# Mutating a minibinder against a Nocardia regulatory domain protein

The target was the alpha-isopropylmalate synthase regulatory domain-containing protein from Nocardia.

Target sequence, possibly a single domain of the protein: MATGAASTDITLTVDGATTITEHRDVGPVEALTRALAAAGLPVRVLGLTQHSIGTGSDSSAITYLEYRMGERSGWSCGRADSVLGASLAAVIRAASSR

Starting minibinder sequence: SEKLIEKIIDKVIDEIIDLLADIAELSPELKRILLRVLAEALLREYLPGASDKKIEKLVKRIEKAYDKDPEKFEKRIEEAKKEKENQ

The two are predicted to dock like this:
């Protein structure tokens, strides 16, 4: 994938604050985008960039998602306790931002 | 053990509610489809060695919890939306 190439992907993920070891399995993000497309919200993921934010007693993650939805393209941001959760949130926000 | 599984299910449900709260408006049918997809993704993350059959059973438990009292889930989603508006 020409995707945000950053790691975990393949294809994707990466880092600013972190990773290189790409979080490799993008299967769950793809499953979510397929479900959204079937429901009339076709979000195409162009790339993902992920960061860890560690502080206090818990750490968290942020995903910045580059996306295309019809003729609209841009990027969204999701935050959660895990990298997967942050990525799922970013996809959902892309589908919901209109 | 079953106590660990119950904690994982509770955490997955909490995360699904928080994710669905980011969407301004969803039909109940779409919420139910997303709940299934999100549950599977999150359960596989928390239980990476679990078989597909075990994951399917746990997803069904979450689906049944929603179907038994959908208004409870909708209320929790709305509460999460209000908390996000205060930030």
């Amino acid at each position: 994938m020409a995707t945000g190439a950053a790691s975990t992907d393949i294809t994707l993920t990466v880092d600013g604050a972190t990773t290189i070891t790409e979080h490799r399995d993008v299967g769950p993000v793809e499953a979510l985008t397929r479900a959204l497309a079937a429901a009339g919200l076709p979000v195409r993921v162009l790339g993902l960039t992920q960061h860890s934010i560690g502080t206090g007693s818990d750490s968290s993650a942020i995903t910045y998602l580059e996306y295309r939805m019809g003729e609209r393209s841009g990027w969204s941001c999701g935050r959660a306790d895990s990298v997967l959760g942050a990525s799922l949130a970013a996809v959902i926000r892309a589908a919901s931002s209109r | 053990s079953e106590k660990l599984i119950e904690k994982i299910i509770d955490k997955v449900i909490d995360e699904i509610i928080d994710l669905l709260a980011d969407i301004a408006e969803l039909s109940p049918e779409l919420k139910r489809i997303l709940l299934r997809v999100l549950a599977e993704a999150l359960l596989r993350e928390y239980l990476p060695g679990a078989s597909d059959k075990k994951i399917e059973k746990l997803v069904k438990r979450i689906e049944k919890a929603y179907d038994k009292d959908p208004e409870k889930f909708e209320k929790r989603i709305e509460e999460a939306k209000k908390e996000k508006e205060n930030q």

All structures and binding effects described here were computed rather than measured.

## 1. K11L

Given K11L, the model expected weaker binding. In the parent sequence, Lys11 on the binder's first helix formed a salt bridge with target Asp81. With leucine there, no reliable complex was predicted. Leucine cannot pair with a carboxylate, so the lost charge was a plausible cause.

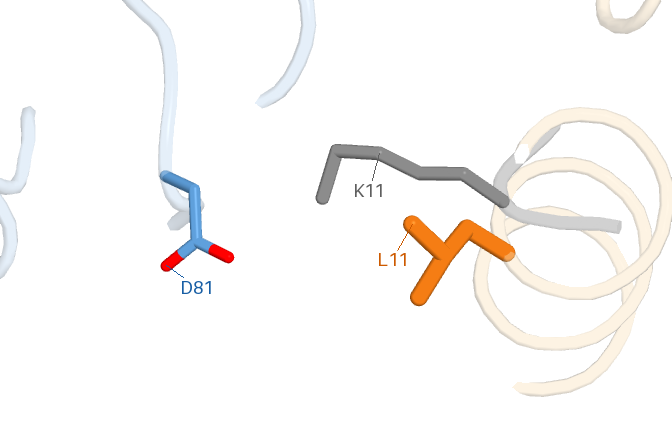
K11L beside target Asp81, with the old side chain in gray, the new one in orange and the target in blue. Only one of the repeated predictions is pictured each time, with dashes for its possible hydrogen bonds; the discussion ignores those that don't recur across predictions.

## 2. I23H

The I23H variant looked like neither a better nor a worse predicted binder than the parent sequence. Ile23, on helix 1, lay against target Ile92 and Ser96, whereas histidine met Ile92 and Arg93. The binder also lost its Lys11 salt bridge, the Leu19 contact with target Leu88 and the Asp22 contact with target Arg93. The contacts did not explain why these losses cost so little, and the mutation was not kept.

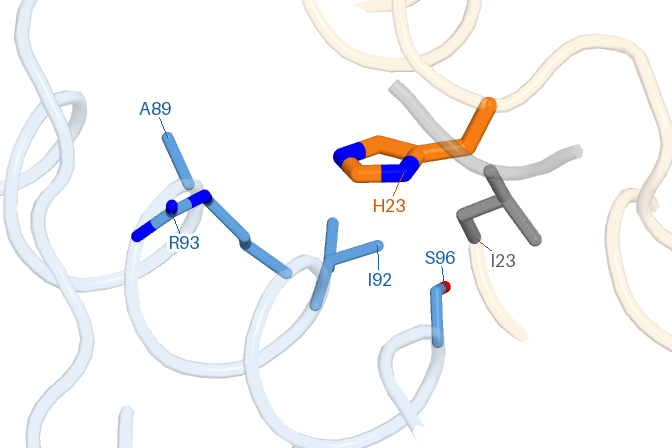
I23H with target Ala89, Ile92, Arg93 and Ser96.

## 3. L19Y

For mutant L19Y, predicted target binding was diminished. Leu19 on helix 1 had nestled against target Leu88, Ala89 and Ile92, and the variant could not be placed with confidence. Tyrosine's larger ring and polar hydroxyl probably suited this nonpolar patch poorly.

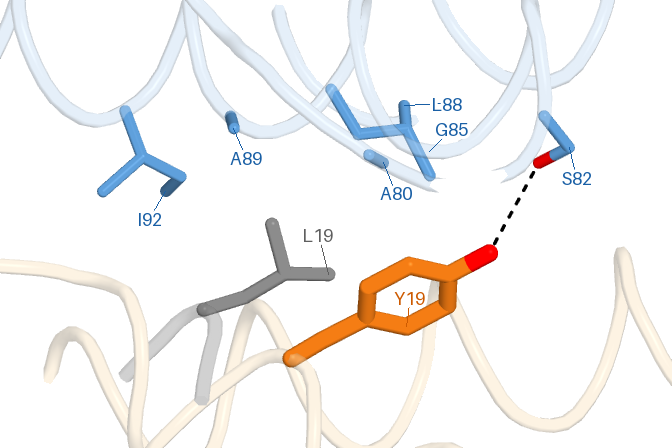
L19Y among target residues including Gly85, Leu88, Ala89 and Ile92.

## 4. I23Q

With I23Q, the model expected essentially unaltered binding. Glutamine retained isoleucine's contacts with target Ile92 and Ser96 and added Arg93, while binder Asp22 lost touch with that arginine. As with histidine, the tolerance suggested a partly exposed site where a neutral polar group could reach water. The parent sequence kept Ile23.

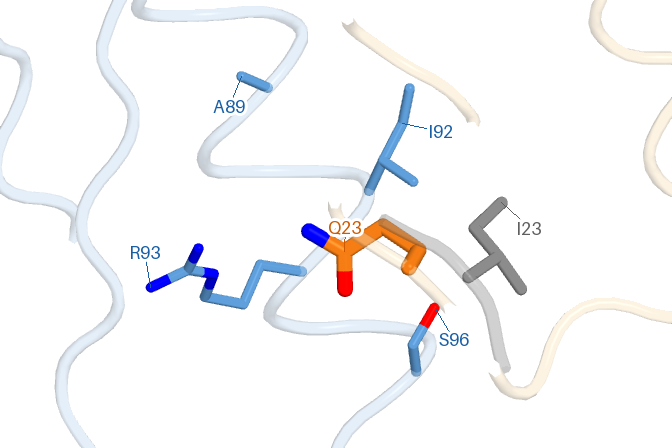
I23Q with target Ala89, Ile92, Arg93 and Ser96.

## 5. D22V

The D22V variant looked about level with the parent sequence in predicted binding and was not carried forward. Asp22 on helix 1 rested against target Arg93, and valine did the same. The negative charge apparently offered little that a small nonpolar side chain could not replace, even beside an arginine.

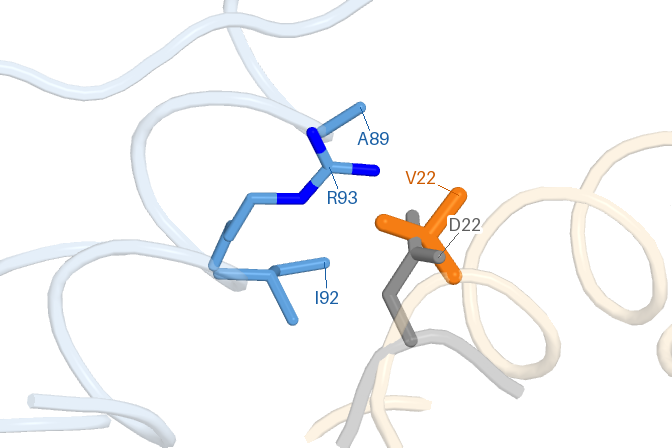
D22V with target Ala89, Ile92 and Arg93.

## 6. L19Y/I33Q

In mutant L19Y/I33Q, computed binding was diminished, and no dependable arrangement of the complex emerged. Binder Leu19 had contacted target Leu88, Ala89 and Ile92, while Ile33 on helix 2 only grazed target Ala35. L19Y had already been unfavorable alone and could account for the result. I33Q did not rescue it, but its own effect remained unknown.

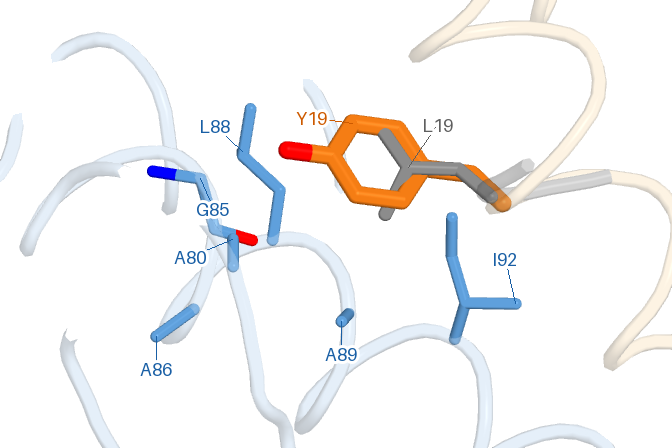
The L19Y mutation of this pair, with target residues including Leu88, Ala89 and Ile92.

## 7. V37D/L38N

Given V37D/L38N, the model expected poorer binding. On helix 2, Val37 had covered target Ala31 and Leu32, and Leu38 had met target Leu32, Leu88 and Ile92. The variant had no trustworthy bound structure. Burying a carboxylate and an amide against nonpolar side chains would strip away their water without replacing its hydrogen bonds. That was a likely explanation, though neither mutation was tested alone.

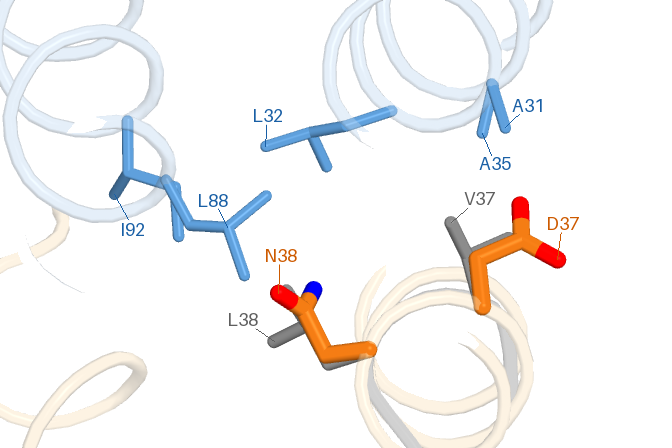
V37D/L38N laid onto the parent's pose, with target Ala31, Leu32, Ala35, Leu88 and Ile92.

## 8. L34R

The L34R variant looked like a worse binder than the parent sequence in the prediction. Leu34 on helix 2 had leaned on target Leu36, and with arginine the binder's placement became uncertain. A long, charged side chain was presumably a poor substitute in this leucine-to-leucine contact.

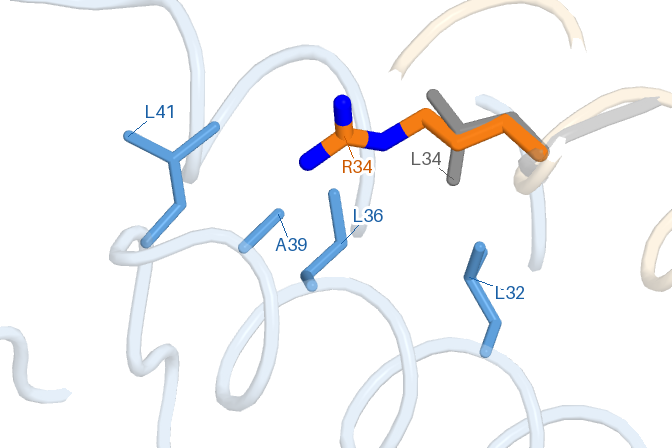
L34R superimposed on the parent's pose, with target Leu32, Leu36, Ala39 and Leu41.

## 9. I23E/L30Y

For mutant I23E/L30Y, modelled binding fell, with no convincing complex. Binder Ile23 had touched target Ile92 and Ser96, and Leu30 on helix 2 had touched target Ala39. Position 23 had tolerated histidine and glutamine, but a negative charge might have been harder to accommodate. Tyrosine might equally have been too bulky at position 30, and the two effects could not be separated.

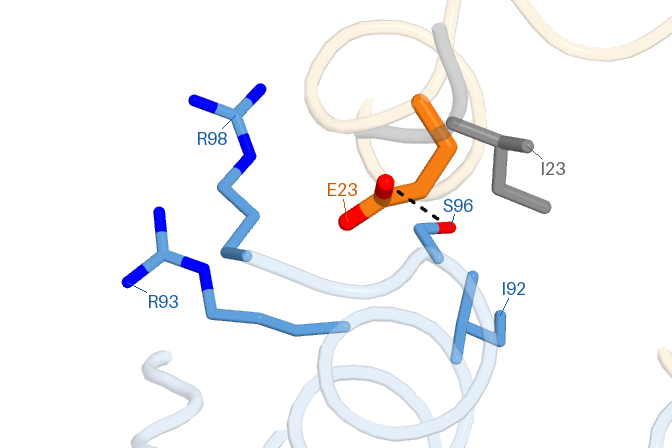
The I23E mutation of this pair, with target Ile92, Arg93, Ser96 and Arg98.

## 10. L34G

With L34G, the model expected diminished binding and could not settle on a bound position. Glycine removed the side chain that had met target Leu36, and it also tends to destabilize helices. Together with L34R, this suggested that binder position 34 needed nonpolar bulk.

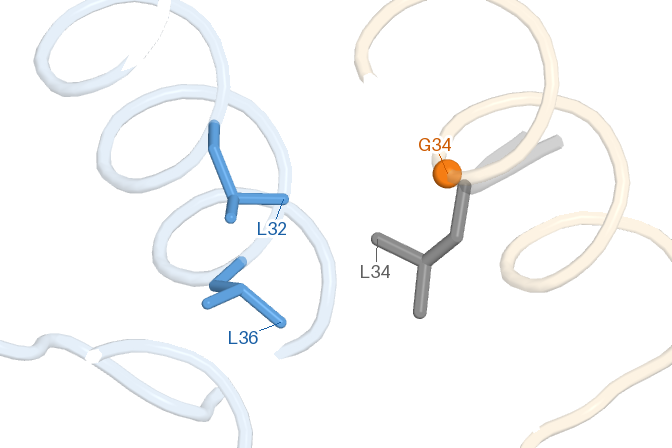
L34G with target Leu32 and Leu36.

## 11. V37E/E45K

The V37E/E45K variant looked like a weaker predicted binder than the parent sequence. Along helix 2, Val37 had contacted target Ala31 and Leu32, and Glu45 had lain against target Leu84. The new complex was too uncertain to assign contacts. An acid facing a nonpolar surface was again a suspect at position 37, but the charge reversal at 45 could also have contributed.

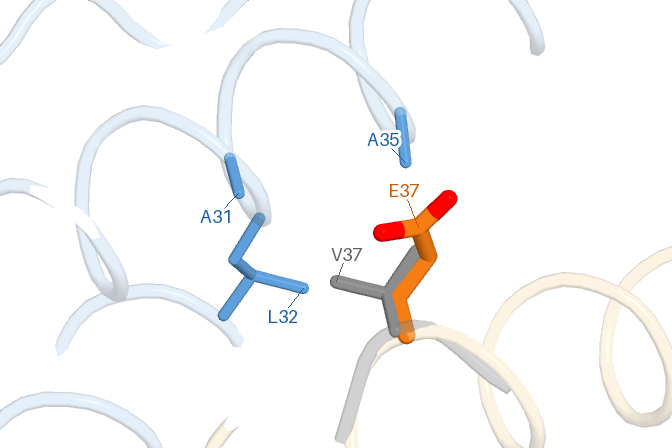
V37E from this pair, laid onto the parent's pose with target Ala31, Leu32 and Ala35.

## 12. D22Y

In mutant D22Y, predicted target binding was enhanced. Tyrosine kept aspartate's contact with target Arg93 and also reached Ala89, while binder Ile33 settled against target Ala35. Since valine had made little difference here, removing the charge seemed insufficient. More likely the broad ring helped, as aromatic faces pack well along arginine side chains. This variant became the parent sequence.

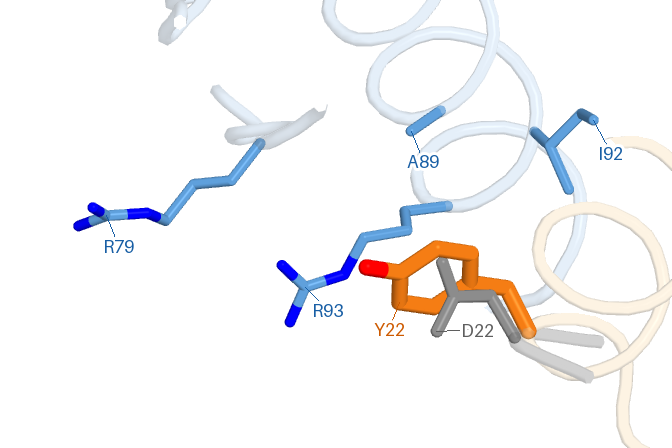
D22Y with target Arg79, Ala89, Ile92 and Arg93.

## 13. I23L

Given I23L, the model expected greatly improved binding. In the new parent sequence, Ile23 contacted only target Ile92, whereas leucine reached both Ile92 and Ser96, and the binder shifted on the target. Binder Tyr22 traded target Ala89 for Ile92, loop residue Leu26 met target Leu41, and binder Leu34 took over from Ile33 against target Ala35.

Leucine and isoleucine are equal in size, but leucine branches farther from the backbone and favors helices more. Its shape may have let the whole interface seat better. I23L was carried forward alongside D22Y.

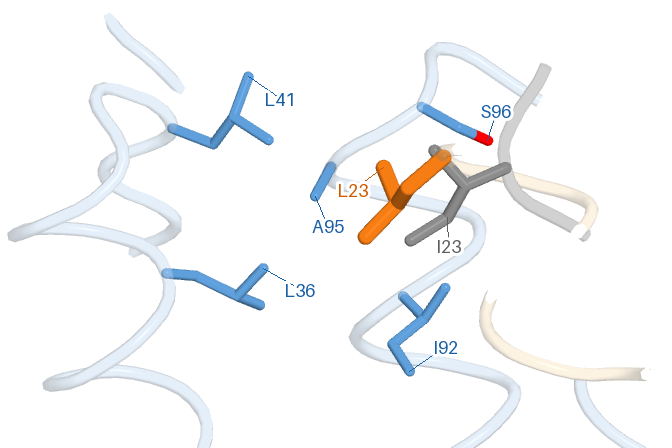
I23L with target Leu36, Leu41, Ile92, Ala95 and Ser96.

## 14. E71P

For mutant E71P, computed binding was preserved. Position 71 lay on the binder's fourth helix, where neither glutamate nor proline made a consistent contact with the target. Proline can disrupt a helix, but any disturbance apparently mattered little to the interface. The mutation was not retained.

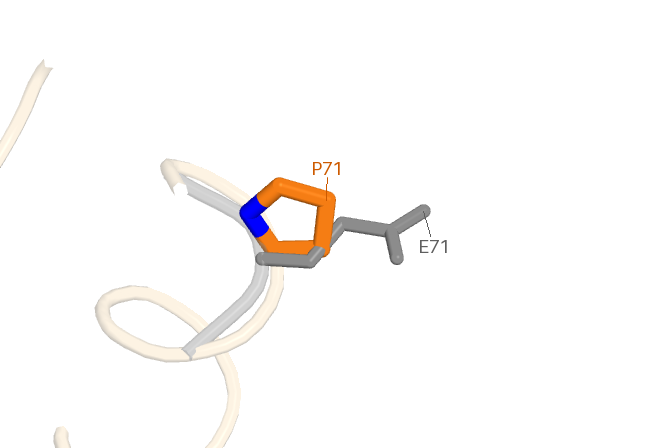
E71P with the old binder laid onto the new pose and no target residue near enough to draw.

## 15. L26P

The L26P variant looked like a worse binder than the parent sequence in the model. Leu26, in the loop between the first two helices, had reached target Leu41, while proline found no lasting partner. Binder Leu34 also lost target Ala35, although the backbone of Tyr22 gained a hydrogen bond to target Ser96. The lost nonpolar packing, perhaps with a stiffer loop, seemed to outweigh that bond, and Leu26 stayed.

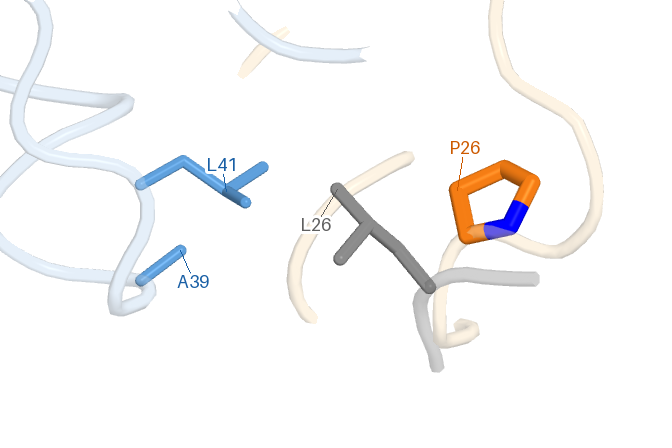
L26P with target Ala39 and Leu41.

## 16. E45D/Y46K

With E45D/Y46K, the model expected improved binding. Glu45 on helix 2 had rested against target Ser82 and Leu84, and the shorter aspartate hydrogen-bonded to Ser82 while keeping Leu84. Binder Tyr46 had only brushed target Asp81 and Ser82, and lysine just brushed Asp81. The hydrogen bond, a positive charge near Asp81 or both could have helped, but neither mutation was isolated. Both entered the parent sequence.

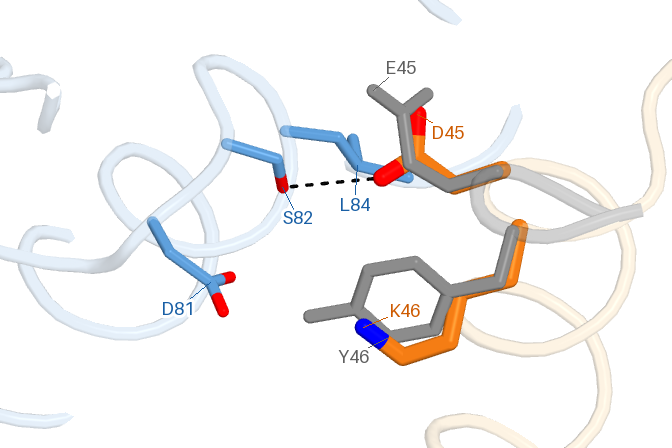
E45D/Y46K with target Asp81, Ser82 and Leu84.

## 17. E15D

In mutant E15D, predicted binding was roughly preserved. Glu15 on helix 1 had placed a negative charge close to target Asp81, and aspartate left that like-charge pairing in place. Binder Lys46 gained a salt bridge with Asp81, but this brought no clear overall benefit, and E15D was not adopted.

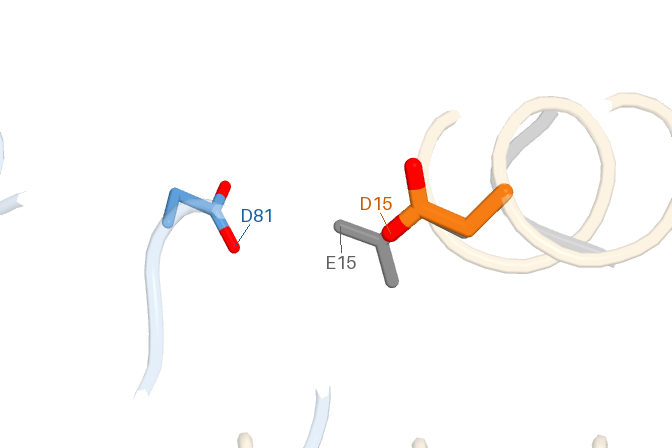
E15D with target Asp81.

## The final design and what the target favored

The best design carried D22Y/I23L/E45D/Y46K. It was predicted to bind far better than the starting sequence, with a confidently modelled interface.

Final sequence: SEKLIEKIIDKVIDEIIDLLAYLAELSPELKRILLRVLAEALLRDKLPGASDKKIEKLVKRIEKAYDKDPEKFEKRIEEAKKEKENQ

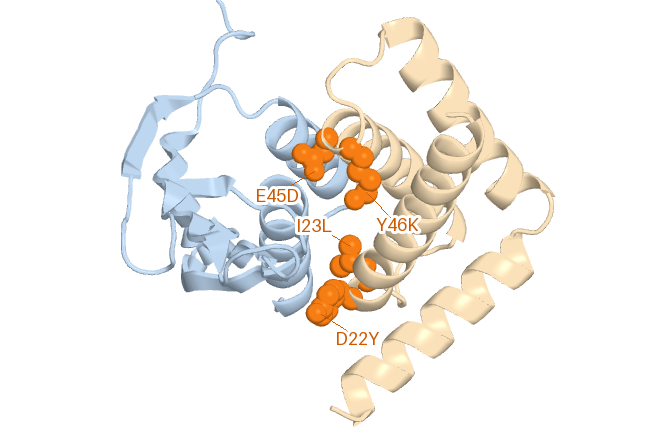
The final complex, with the target in pale blue, the binder in pale orange and the side chains changed from the start as orange spheres.

The predictions favored a mostly aliphatic binding face. Binder Leu19, Leu23, Leu38 and Leu42 covered the target helix around Leu88 and Ile92. Binder Leu30, Leu34 and Val37 followed the target's stretch from Ala31 to Ala39, and Leu26 extended the packing to target Leu41. The clearest single gains came from leucine at position 23 and from tyrosine at 22, beside target Arg93.

Near the target's Asp81 and Ser82 loop, the predictions favored polar partners: lysine at binder position 11, and aspartate at 45 together with lysine at 46. They argued against leucine at 11, tyrosine at 19, proline at 26, and arginine or glycine at 34. Acidic or polar residues at 37 and 38 also looked worth avoiding, as did I23E/L30Y, although that evidence came only from paired mutations.